Designing a minibinder against a Bet v I/Major latex protein domain

The target is a Bet v I/Major latex protein domain-containing protein from Pentapetalae.

Target sequence: MGVFTYESEVTSSVPPAKMFKAAILDSDNLIPKIRPQDIKSVEILQGQGGPGTIKKIHFGEGRKFKSMTHRVDAIDKENFTFSYTVIDGDVLTSGIESISHELKVVASPDGGCIYKNTKKYHTKAGVEISEEHVKGGKEESLALFKAIEAYVLAHPDAY

Starting binder: GRKNYTEEDKAALEALDDLIAFYSARAGEEISRKLAEELLGYKSALENGETTAQSVLIYIAIMMQ

The predicted pose of the binder on its target:
């Protein structure tokens, strides 16, 4: 059994509270609206949005795989943190058992934010995750973030 | 490919070819073009012995999240 940790961050001019609301708290509604080719819908299988909530993410026609299931692990609205674990989906093949995400939005000096993601890949024995492997999802994640950012900037009264 | 492939190599090459076809058919979108290019790179690396079938299948799983 192995655990492999990878961190990433993206800087934005959007203030941290607005980014947290748009990219994290309201993402289930926002993302299908602005990027339906990536995420068609989010289905709540269990819970009401807090820790223990189970969500099924239905991918759009621009993705080869059909769905992924998340469990919400923690939310801290005061410190702009959110954590969840991928517990089912096509990504959990070839020896990956689960992927935990810890998201944090912090203020940057210019009034915007830094959006941080710490991913931990939990694997079967003998399976290793390298930096080259994790590059595979980077373009899609950045495109999604930029779409959320563009929406928030174009709609300053939405969040 | 220049050499004999294991069954695992054949499975990884088949998965790569299927995904390359999928994203190449959607090459009007920049993100699909870039993904197809990345997959072609992995295919070349596997054919040249520069990576393994296991590593390719892990990359595919992560890319598809």
């Amino acid at each position: 059994m192995g655990v492999f940790t990878y961190e990433s961050e993206v800087t934005s001019s959007v203030p941290p509270a607005k980014m947290f609301k748009a990219a994290i708290l309201d993402s289930d509604n926002l993302i299908p609206k602005i990027r339906p080719q990536d995420i068609k819908s989010v289905e709540i299988l269990q819970g009401q949005g807090g820790p223990g909530t189970i969500k099924k993410i239905h991918f759009g026609e621009g993705r080869k795989f059909k769905s992924m299931t998340h469990r919400v692990d923690a939310i801290d609205k005061e410190n702009f943190t959110f954590s969840y674990t991928v517990i089912d989906g096509d990504v959990l093949t070839s020896g990956i058992e689960s992927i935990s995400h810890e998201l944090k939005v912090v203020a940057s000096p210019d009034g915007g934010c830094i959006y941080k993601n710490t991913k931990k890949y939990h694997t079967k024995a003998g399976v290793e995750i390298s930096e080259e492997h994790v590059k595979g999802g980077k373009e899609e994640s950045l495109a999604l973030f930029k779409a959320i950012e563009a929406y928030v900037l174009a709609h300053p009264d939405a969040y | 490919g220049r050499k004999n492939y294991t069954e695992e190599d054949k499975a990884a090459l088949e998965a790569l070819d299927d995904l390359i076809a999928f994203y190449s058919a959607r090459a009007g979108e920049e993100i699909s073009r870039k993904l197809a290019e990345e997959l072609l790179g992995y295919k070349s690396a596997l054919e040249n012995g520069e990576t393994t079938a296991q590593s390719v299948l892990i990359y595919i799983a992560i890319m598809m999240q």

All structures here are computed, and every change in binding is a prediction rather than a measurement.

The first step changes I to K at position 62, in the binder's third helix, and the result is a large predicted loss. The isoleucine sits against the target's I96, Y121, I129 and H133, whereas the lysine variant cannot be placed reliably on the target. Burying a charge in such a hydrophobic site probably costs too much. The starting design remains the baseline.

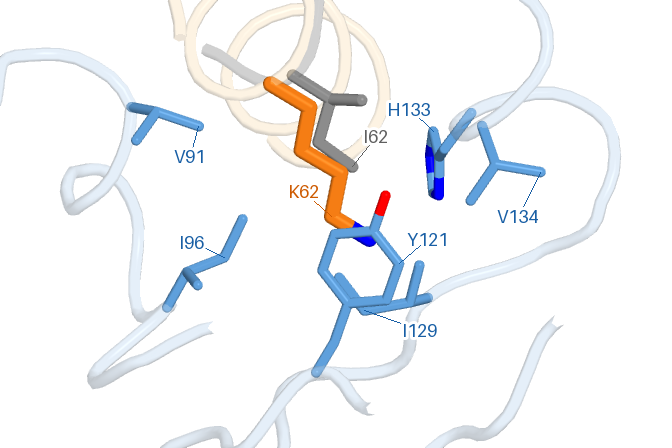
I to K at position 62, overlaid on the earlier design's pose near target I96, Y121, I129 and H133, with the old side chain gray, the new one orange and target residues blue. Here and below, any dashes link polar atoms that lie close in one sampled model; some don't hold up in repeat predictions, and the text doesn't count them.

Next door, A to W at position 61 also gives a large predicted loss and is dropped. Both side chains touch the target's V91, and binder I58 and I62 even pick up target V127 and V134. The contacts do not explain the loss, though an indole may be hard to accommodate where a methyl group sat.

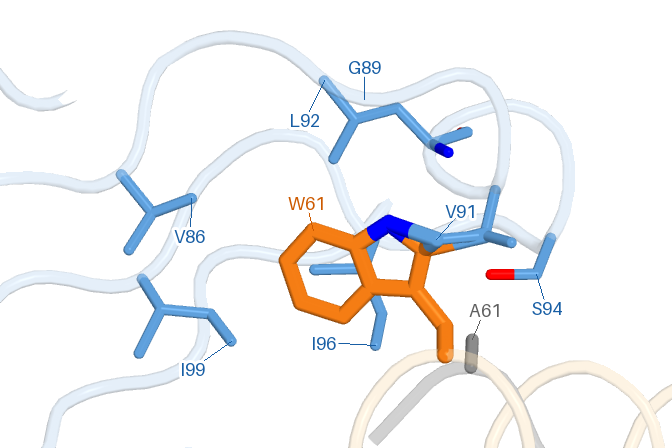
A to W at position 61, with target V91, S94, I96 and I99.

Changing Q to V at position 65, the binder's C-terminus, brings a predicted gain. The glutamine touches target V91 and hydrogen bonds through its backbone to target R63. Valine gives up that bond, keeps V91 and adds M68 and I99 on the target's strands, nonpolar neighbours that plausibly suit it better than an amide. Elsewhere, binder L19 and F22 leave target K64, while Y23, I31 and L35 make new contacts with the target's helix. This becomes the baseline.

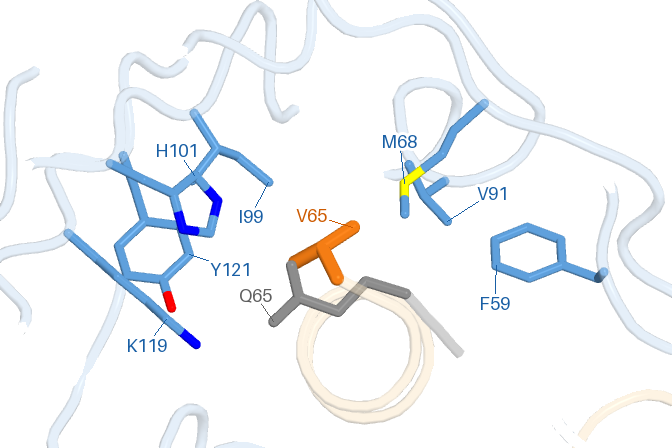
Q to V at position 65, with target M68, V91 and I99.

At the same site, V to Y at position 65 produces a large predicted loss. Tyrosine keeps target M68 but exchanges V91 and I99 for V86 and H101, with a backbone hydrogen bond to K119. Binder Y23 and L35 both lose their packing against target E140. The ring seems too large to sit as valine does, and valine stays.

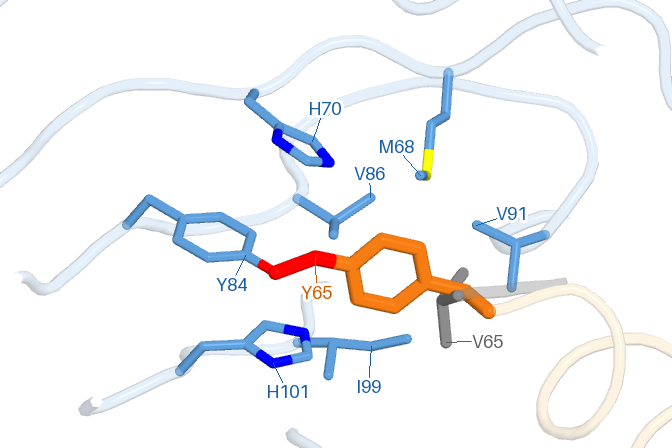
V to Y at position 65, with target M68, V86, V91, I99 and H101.

The next step combines E to K at position 14 with I to P at position 31, for a predicted loss. In the first helix, E14 forms a salt bridge with target K64, while lysine finds no lasting partner. In the second, proline keeps the isoleucine's contacts with target E139 and A143 and adds E140, but nearby binder L35 loses G136 and E139. Either the broken ion pair or proline's backbone constraints could be responsible, and neither substitution is kept.

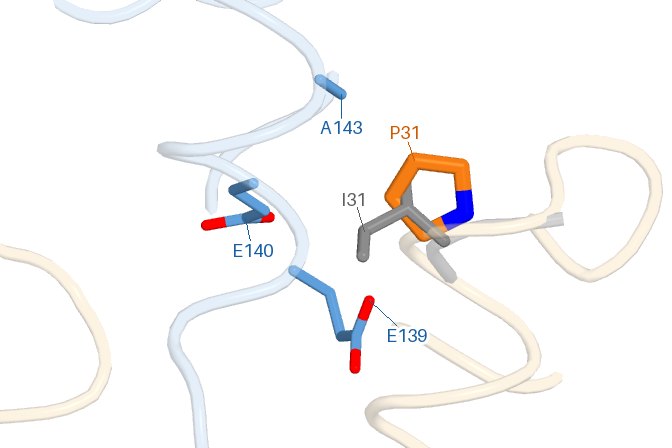
I to P at position 31, with the old binder overlaid on the new pose beside target E139, E140 and A143.

With Y to W at position 42, in the second helix, there is a predicted gain. Tyrosine hydrogen bonds to the backbone of target E132, whereas tryptophan lies against both E132 and H133. Binder E38 also gains target K135, although I62 loses H133 and M64 loses V91. Broad aromatic coverage of the target's helix appears to be worth more than the hydrogen bond, and W42 joins V65 in the baseline.

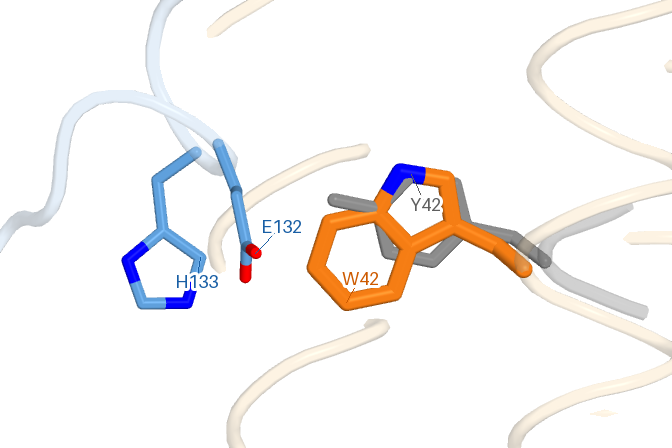
Y to W at position 42, with target E132 and H133.

Substituting L to R at position 35, also in the second helix, leads to a predicted loss. Leucine rests on target G136, E139 and E140. Arginine looks well matched, forming salt bridges with both glutamates and a hydrogen bond to the G136 backbone. However, binder Y23 loses its hydrogen bond to target R63, and binder E29 its salt bridge with the target's own R35. The new ion pairs may not repay those losses, so leucine is retained.

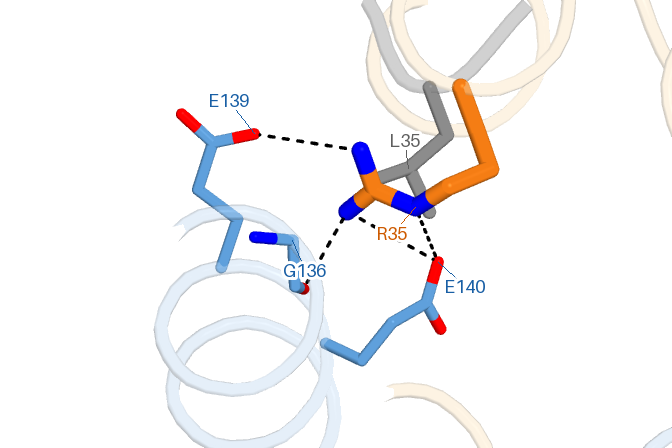
L to R at position 35, with target G136, E139 and E140.

A large predicted loss follows from R to H at position 26 together with S to I at position 55. In the first helix, histidine makes fuller contact with target Q37, which arginine only grazes. In the third, isoleucine replaces serine's hydrogen bond to target H133 with nonpolar contact, and binder I62 gains H133 but loses I129. Removing the histidine's polar partner is a plausible cause, but the effects cannot be separated. The baseline stands.

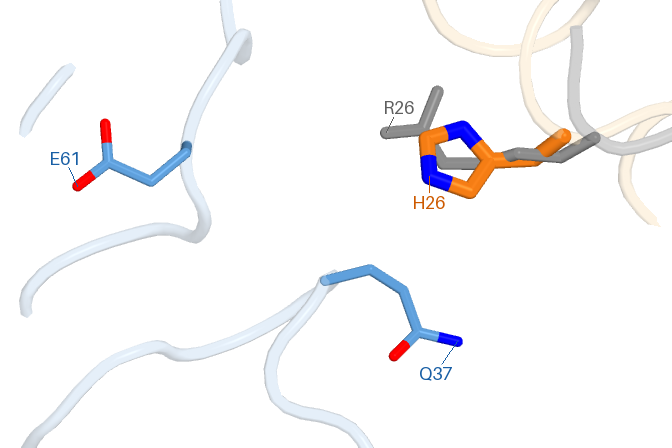
R to H at position 26, with target Q37 and E61.

For K to R at position 34, in the second helix, predicted binding is essentially unchanged. Arginine preserves the salt bridge with target E139, though not the lysine's packing against it. Either positive residue seems to serve, and the baseline keeps lysine.

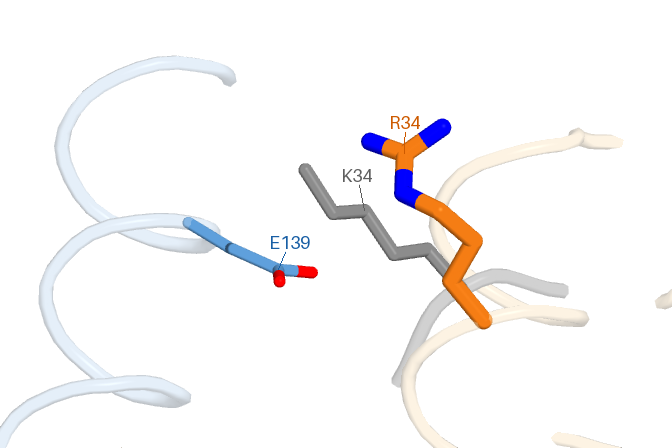
K to R at position 34, with target E139.

Pairing I to L at position 58 with A to H at position 61 gives a predicted loss. Leucine extends the isoleucine's contacts from target S94 and H133 to I96, V127 and I129. Histidine keeps the alanine's F65 and V91 and adds a hydrogen bond to S94. Meanwhile, binder Y23 loses its hydrogen bonds to target R63 and E140, and M64 leaves target F59. Extra bulk on the third helix may unsettle the fit elsewhere, and both substitutions are discarded.

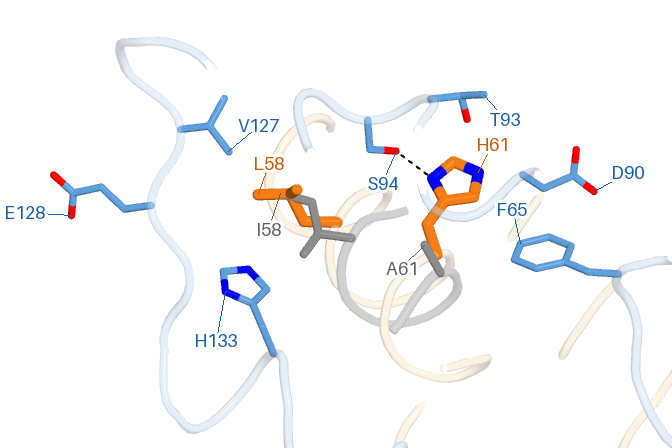
I to L at position 58 and A to H at position 61, with target F65, S94, V127 and H133.

Changing L to K at position 57, in the third helix, is neutral in the prediction. Both residues only brush target S94, so this position probably lies far enough out to tolerate a charge. Binder I62 trades target I96 and I129 for H133 with no evident penalty. The baseline is unchanged.

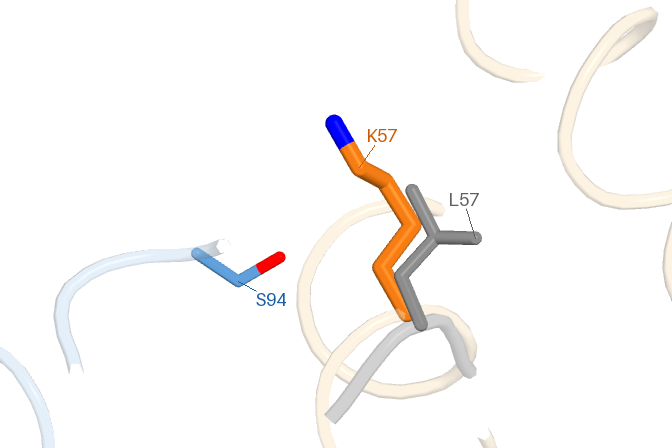
L to K at position 57, with target S94.

Back in the second helix, L to K at position 35 comes out as a predicted loss. Lysine hydrogen bonds to the backbone of target G136 but gives up the leucine's packing against G136, E139 and E140. As with arginine, binder Y23 loses its bond to target R63 and binder E29 its bridge to target R35; here the Y23 bond to E140 goes too. A long positive side chain seems to disturb this region despite its acidic neighbours, and lysine is not kept.

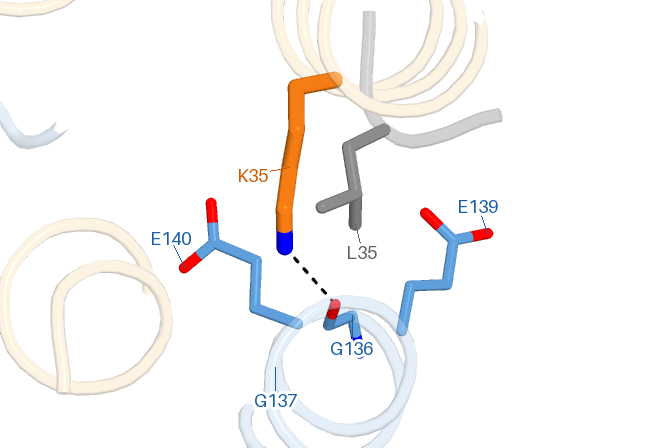
L to K at position 35, with target G136, E139 and E140.

Shortening E to D at position 29, in the loop between the first two helices, makes no appreciable predicted difference. The glutamate's salt bridge with target R35 disappears, and aspartate has no steady contact. That bridge therefore looks dispensable, and its loss alone is unlikely to explain the results at binder position 35. Glutamate stays in the baseline.

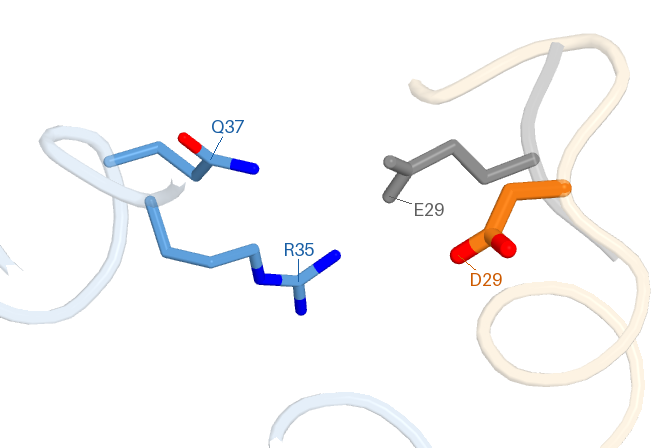
E to D at position 29, with target R35 and Q37.

The prediction for Y to H at position 23 with W to F at position 42 is a loss. Y23, in the first helix, hydrogen bonds to target R63 and E140, whereas histidine only skims E140. Phenylalanine keeps target E132 but lacks the tryptophan's contact with H133. Both smaller rings may simply fall short, though the share of each is unknown. Neither is carried forward.

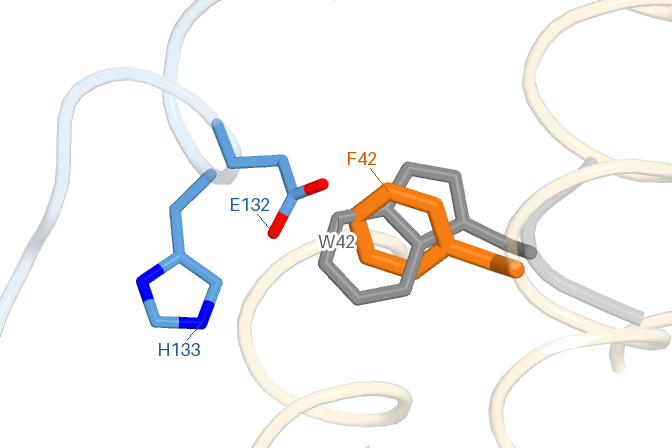
W to F at position 42, with target E132 and H133.

Taken together, A to V at position 61 and M to E at position 64 also yield a predicted loss. Valine adds target I96 to the alanine's F65 and V91. Methionine, at the end of the third helix, lies against target F59, R63 and F65. Glutamate leaves F59 and instead makes backbone-mediated hydrogen bonds with target R63, K64 and F65, while binder F22 and Y23 lose their hold on R63. Lost hydrophobic packing or crowding at position 61 could account for it, and the baseline is kept.

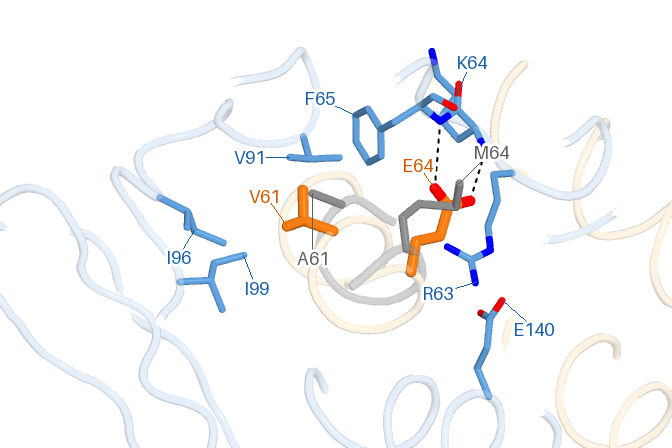
M to E at position 64 and A to V at position 61, with target R63, K64, F65, V91 and I96.

Combining L to N at position 35 with I to L at position 62 delivers a predicted gain. Asparagine exchanges the old leucine's packing on the target's helix for a hydrogen bond to E140, while binder Y23 loses its own bond to E140 but keeps R63. At position 62, leucine holds target I96 and Y121 and contacts H133 in place of I129 and V134. A short neutral side chain at 35 and a reshaped hydrophobe at 62 are both reasonable fits, but neither is tested alone. Both enter the baseline.

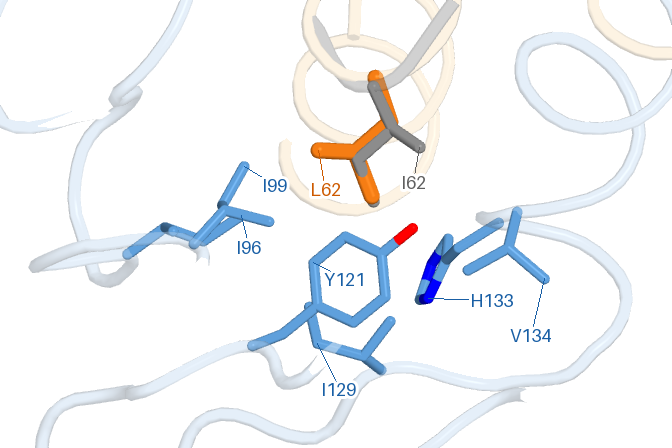
I to L at position 62, with target I96, Y121, I129, H133 and V134.

That design is the best of the run, carrying N35, W42, L62 and V65. It shows a large predicted gain over the start, and its interface is modelled with confidence.

Final binder: GRKNYTEEDKAALEALDDLIAFYSARAGEEISRKNAEELLGWKSALENGETTAQSVLIYIALMMV

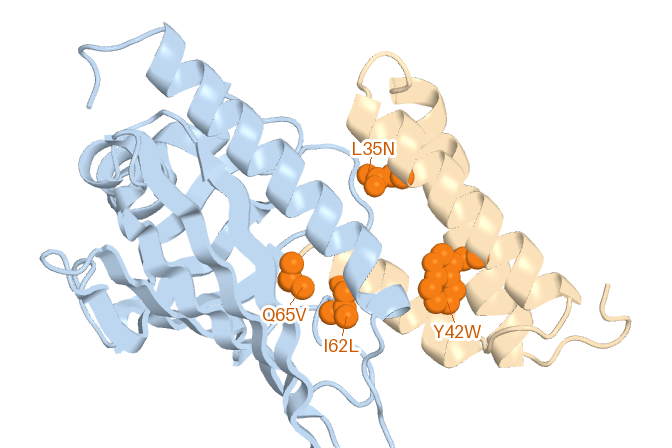
The final complex, with the target pale blue, the binder pale orange and the side chains that differ from the start as orange spheres.

The predictions favor a hydrophobic anchor at the binder's C-terminal end: an aliphatic residue at 62 against target I96 and Y121, methionine at 64 against F59 and F65, and a compact valine at 65 against M68, V91 and I99. Lysine at 62 and tyrosine at 65 are to be avoided. Alanine is the safest choice at 61, since every design with something larger there shows a predicted loss, although only tryptophan is tested alone.

Along the target's helix, the predictions favor tryptophan at 42 beside E132, with binder S55, I58 and Y59 gathered around H133 and I31 against E139, E140 and A143. Position 35 does better with leucine, or with asparagine alongside L62, than with lysine or arginine. Binder F22 and Y23 engage target R63, and the Y23 hydrogen bond is worth preserving because it vanishes in several designs with predicted losses. Positions 29, 34 and 57 tolerate the substitutions tried. Overall, this target appears to reward well-sized side chains in its hydrophobic sites more than added bulk or extra salt bridges.